# A nanobody against a MerR family transcriptional regulator

The surface this nanobody covers is mostly helical. At its centre, a short loop joins two helices. The target's N-terminal segment forms one edge of the site, and a helix from later in the chain forms another. The target is a MerR family transcriptional regulator from *Leptolyngbya* sp. FACHB-261, and the sequence shown may be just one domain of it.

Target sequence: MRLTQILQPQLCISVSSIARFLGIPEQMICRYEHWPHQLFVHRKDRGGQLVSYRVFAEWVEACAKTIQACADLRVLEWLGQVIRAECQRFDYSEPVVEKWRQLWRQQHYQLRVTRALAAKTASTPSQGLGQS

Starting nanobody: EVQLVESGGGLVQPGRSLTLSCAASGFTFGGGWSGWYRQAPGKQRELVAAILFGFVFYADSVKGRFTISRDNAKNSIYLQMNSLRPEDTALYYCAASDADRPIYLYWGQGTQVTVSS

Every structure and outcome here is a model's prediction, not an experimental result. Residues are numbered sequentially along each chain, not by an antibody scheme. Each step makes one mutation in the binder and is compared with the best design so far.

## The centre of the site

Step 1 is F57M, in CDR2, and the model says it greatly weakens the interface. The binder's Phe57 rests against the target's Val75, whereas with methionine the nanobody cannot be placed reliably. Methionine is hydrophobic too, so greasiness alone is probably not enough here. Phe57 stays.

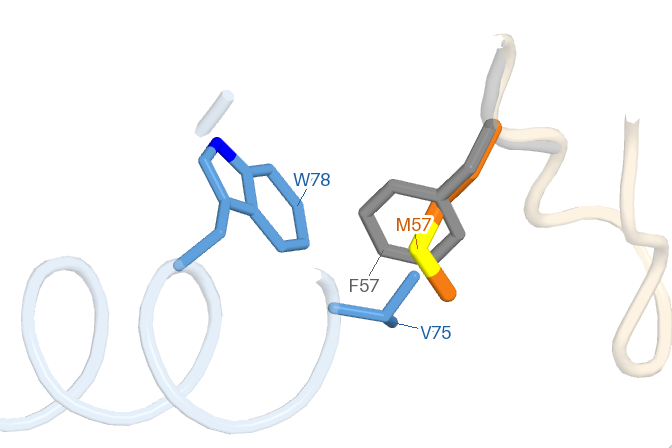
F57M laid onto the earlier design's pose near target Val75 and Trp78, with the old side chain gray, the new one orange and the target's residues blue. The close-ups each come from a single predicted structure, whose polar contacts are dashed; a bond that most other predictions lack is treated as absent in the text.

In step 2, were the binder to take on F57L, the predicted result would be a loss of binding. The contact with target Val75 again gives way to an uncertain placement. Leucine costs less than methionine, perhaps because its branched, less flexible side chain is a closer substitute for a rigid ring. The mutation is dropped.

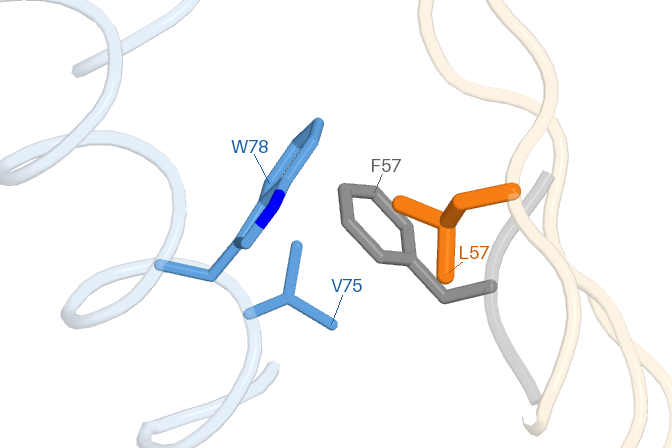
F57L beside target Val75 and Trp78.

With W33S in CDR1, step 3, affinity is expected to decrease. The binder's Trp33 lies across target Cys70, Ala71 and Asp72 in the central loop and reaches Val75. The serine variant has no dependable pose, and a small polar group would plausibly leave this largely nonpolar patch uncovered. Trp33 is retained.

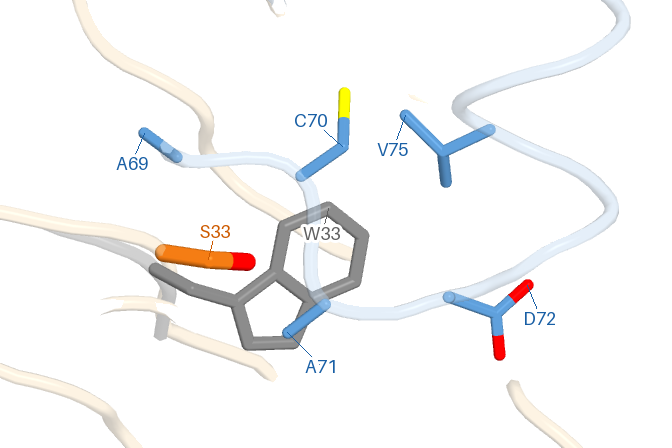
W33S with target Ala69, Cys70, Ala71, Asp72 and Val75.

Step 4 is L52E, in CDR2, which the model says weakens the interface severely. The binder's Leu52 nestles against target Thr66, Ala69 and Cys70, while glutamate yields no convincing complex. None of those residues offers a positive charge, so burying a carboxylate among them is likely to be costly. Leu52 stays.

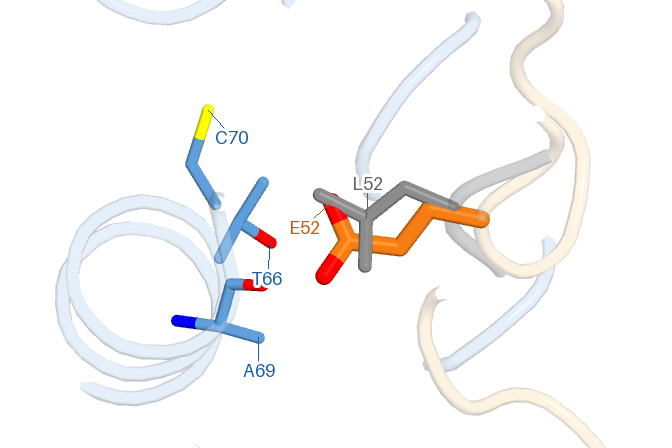
L52E laid onto the earlier design's pose, with target Thr66, Ala69 and Cys70.

Were the binder to take on F57Q, step 5, predicted binding would fall sharply. A polar amide replaces the ring that meets target Val75, and the binding mode becomes uncertain. Together, the three replacements suggest that this position needs a flat, nonpolar face. The starting sequence remains the best design so far.

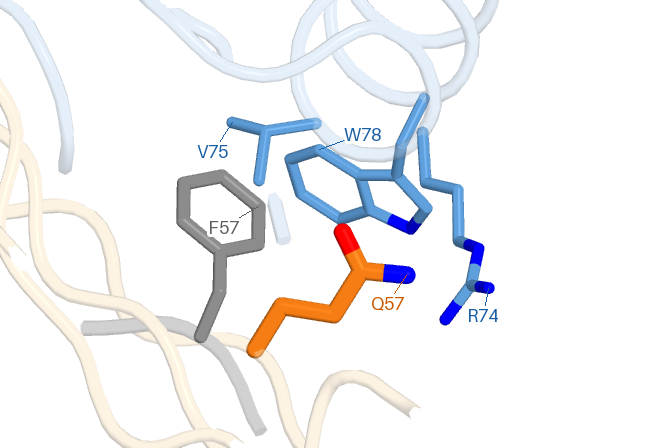
F57Q near target Arg74, Val75 and Trp78.

## CDR2 and the target's N-terminal segment

With G54Y, step 6, affinity is expected to increase. The binder's Gly54 only grazes target Pro9, but tyrosine settles against both Pro9 and Gln10. Aromatic rings often stack well on proline, which may account for the gain. Tyr54 is carried forward.

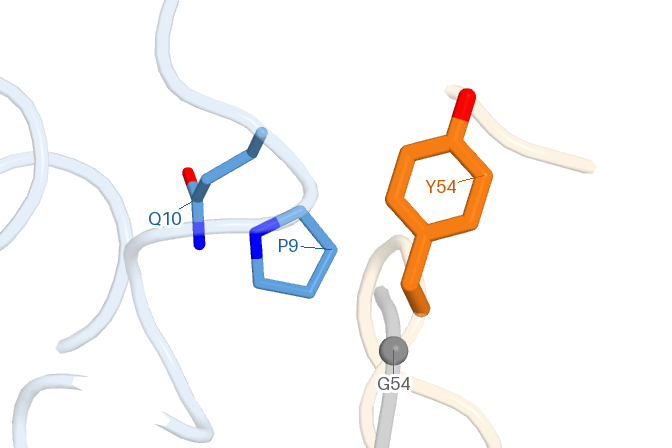
G54Y beside target Pro9 and Gln10.

Step 7 is F55A, and the model says it strengthens the interface. The binder's Phe55 contacts target Met1, Ile6 and Trp78, while alanine keeps only Ile6. Lost contacts do not explain an improvement, although the ring may have been crowded there. Ala55 joins Tyr54 in the best design so far.

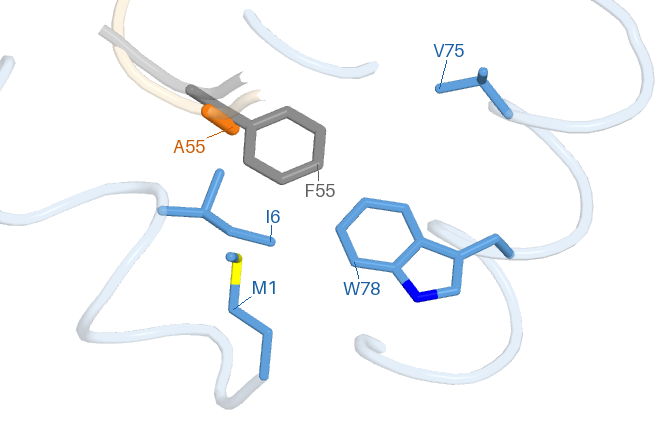
F55A with target Met1, Ile6, Val75 and Trp78.

## Where CDR1 and CDR2 meet the target

In step 8, were the binder to take on W33V, the predicted result would be better binding. Of the target residues that tryptophan covers, valine keeps only Cys70, and the nanobody shifts. Its framework Tyr37 now leans on target Asp72 and forms a hydrogen bond with it, and its Ala55 reaches target Trp78. Meanwhile, binder Leu47 leaves target Asp72, and binder Pro102 eases off target Gln68.

The benefit may come from this rearrangement. Unlike serine, tried in an earlier background, valine also keeps the position hydrophobic. Val33 is carried forward.

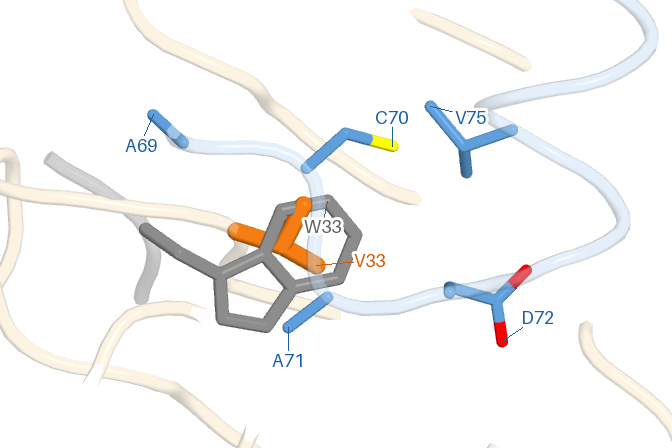
W33V with target Ala69, Cys70, Ala71, Asp72 and Val75.

In the event of Y54G, step 9, modelled affinity decreases. Tyrosine's close contact with target Pro9 and Gln10 is replaced by glycine's faint brush with Met1, Gln5, Ile6 and Pro9. This reversal of step 6 indicates that the ring still contributes after the shift in pose, and Tyr54 stays.

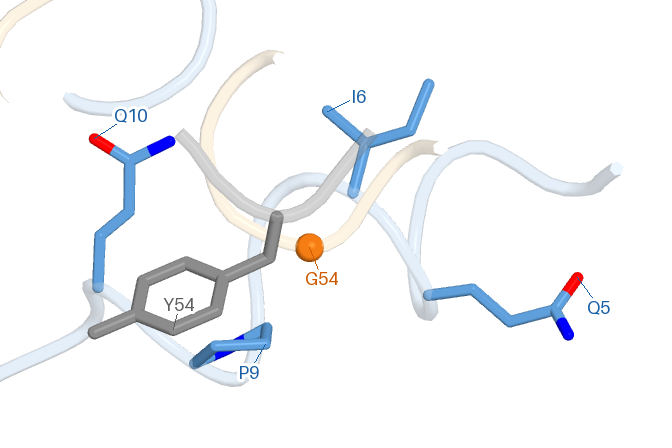
Y54G near target Gln5, Ile6, Pro9 and Gln10.

Step 10 is L52F, and the model says it greatly weakens the interface. Phenylalanine keeps leucine's contacts with target Thr66, Ala69 and Cys70 and adds Val75. Elsewhere, binder Val33 gains target Asp72, while binder Ala55 loses target Ile6. These changes do not explain so large a drop, but the ring may be too bulky for a space that leucine fits. With step 4, this suggests that both size and polarity matter. Leu52 is retained.

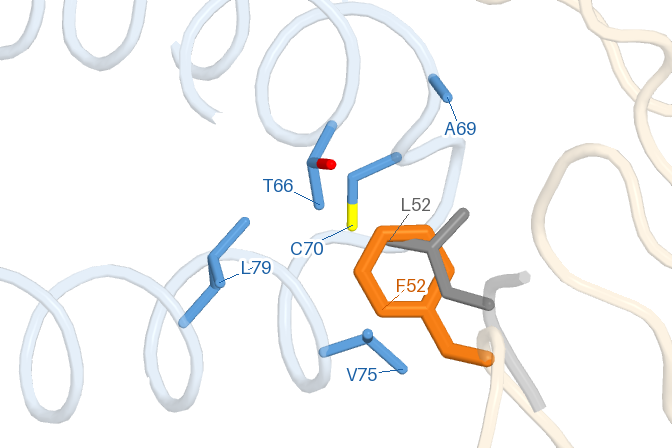
L52F among target Thr66, Ala69, Cys70, Val75 and Leu79.

Were the binder to take on G32N in CDR1, step 11, the computed result would be a large loss of binding. Its Gly32 only skims target Ala69, and the asparagine variant cannot be positioned with confidence. So light a contact says little about the cause. There may be no room for a side chain, or the loop may need backbone angles that favor glycine. Gly32 stays.

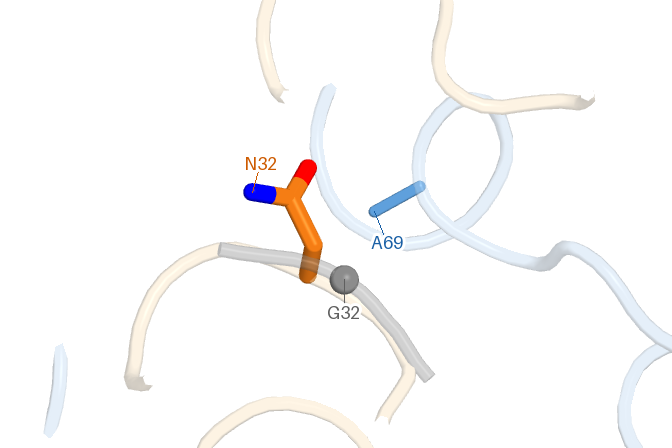
G32N beside target Ala69.

## The CDR3 side of the interface

With P102E, step 12, affinity is expected to stay about the same. The binder's Pro102 lies loosely near target Gln68 through Ala71 and Gln107, and glutamate makes no consistent contact. Binder Ala99 picks up target Ala69 as binder Tyr104 loses target Thr114, changes that may offset each other. With no clear gain, Pro102 is kept.

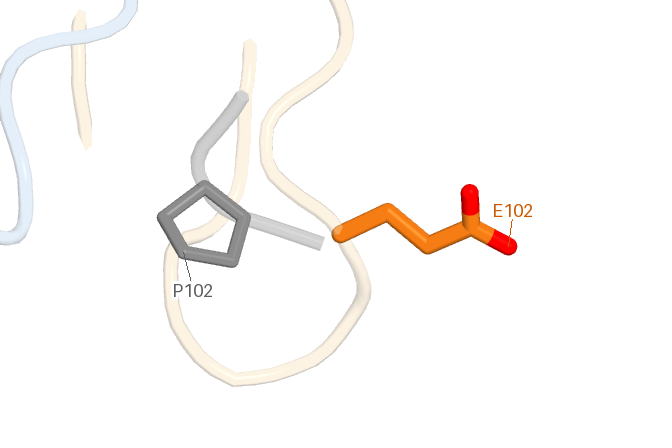
P102E with the old binder laid onto the new pose and no target residue close enough to be drawn.

Step 13 is L105Q, which the model says weakens the interface sharply. The binder's Leu105 sits against target Ala71, whereas the glutamine variant finds no reliable placement. An alanine side chain offers only a methyl group, which probably suits leucine much better than an amide that needs hydrogen-bond partners. Leu105 stays.

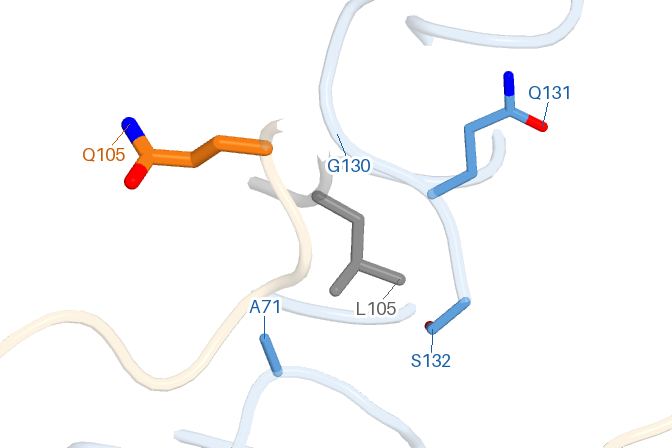
L105Q laid onto the earlier design's pose, with target Ala71, Gly130, Gln131 and Ser132.

In step 14, were the binder to take on I103G, predicted binding would be far weaker. Its Ile103 presses against target Gln110 and Leu111, but glycine barely reaches Ala71, Leu111 and Thr114. The effect spreads to all three CDRs, as binder Val33, Ala55 and Tyr104 lose their hold on target Cys70, Trp78 and Thr114, respectively. Isoleucine may therefore brace the whole pose, and glycine may also loosen the loop. The mutation is dropped.

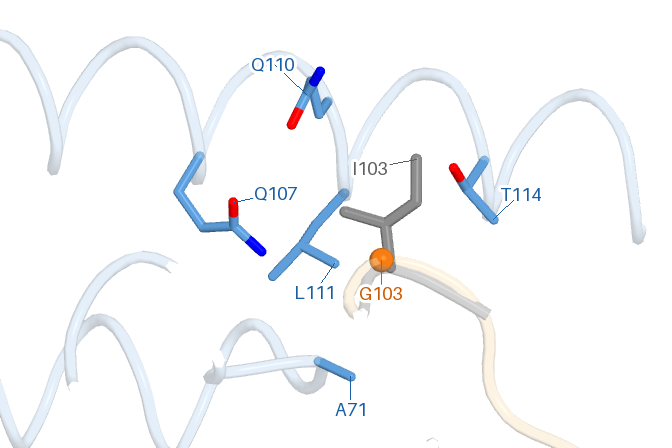
I103G with target Ala71, Gln107, Gln110, Leu111 and Thr114.

## The target's central loop and N-terminus

In the event of V33F, step 15, modelled affinity increases. The binder trades valine's contact with target Cys70 for a ring lying on Ala71, Asp72 and Val75. Binder Pro102 again fits against target Gln68, while binder Tyr37 loses its packing against target Asp72 and binder Ala55 leaves target Trp78. Phenylalanine recovers much of the surface that tryptophan covered while the Tyr37 hydrogen bond survives, a combination that may explain its advantage. Phe33 is carried forward.

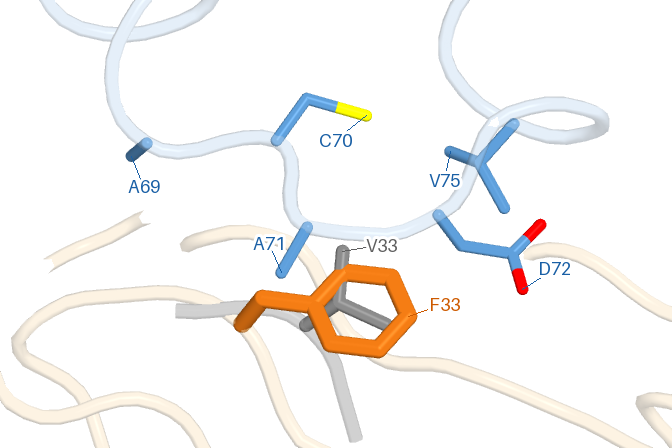
V33F with target Ala69, Cys70, Ala71, Asp72 and Val75.

Step 16 is V56P, in CDR2, and the model says it strengthens the interface. The binder's Val56 makes only glancing contact with target Met1, whereas proline sits firmly against it. Proline also restricts the backbone, so it may steady the loop as well as supply a nonpolar contact. Pro56 is kept.

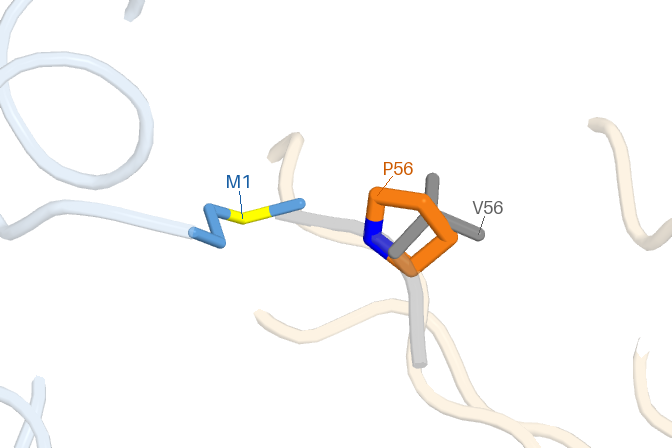
V56P beside target Met1.

## The interface as a whole

The best design overall carries W33F/G54Y/F55A/V56P. It is predicted to bind far better than the starting nanobody, and its interface is modelled with confidence.

Final sequence: EVQLVESGGGLVQPGRSLTLSCAASGFTFGGGFSGWYRQAPGKQRELVAAILFYAPFYADSVKGRFTISRDNAKNSIYLQMNSLRPEDTALYYCAASDADRPIYLYWGQGTQVTVSS

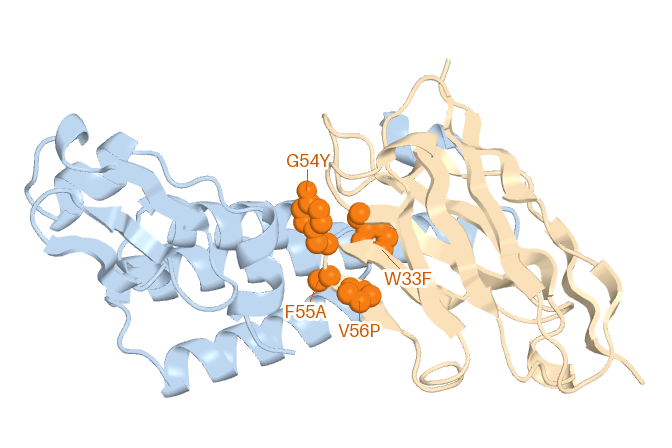
The whole final complex, with the target pale blue, the binder pale orange and the side chains that differ from the start as orange spheres.

The predictions favor a largely nonpolar binder surface fitted around the target's central loop and adjoining helices. On the binder, that means phenylalanine at 33 over target Ala71, Asp72 and Val75, leucine at 52 against Thr66, Ala69 and Cys70, and phenylalanine at 57 against Arg74, Val75 and Trp78. In CDR3 they favor branched hydrophobic side chains, with Ile103 on target Gln110 and Leu111, and Leu105 on target Ala71.

Along the target's N-terminal edge, they favor tyrosine at binder position 54 against target Pro9 and Gln10, a small alanine at 55 against Ile6, and proline at 56 against Met1. The modelled interface also includes the hydrogen bond from binder Tyr37 to target Asp72, binder Phe53 on target Gln10, Thr66 and Ala69, and binder Trp107 on target Pro125, though no step tests these directly.

Binder position 102 tolerates glutamate, but the predictions argue against polar or charged replacements at 33, 52, 57 and 105. They also disfavor removing the ring at 54 or 57, stripping the side chain from 103, or adding bulk at 32 or 52. What they favor is a nonpolar contact of the size that fits each position.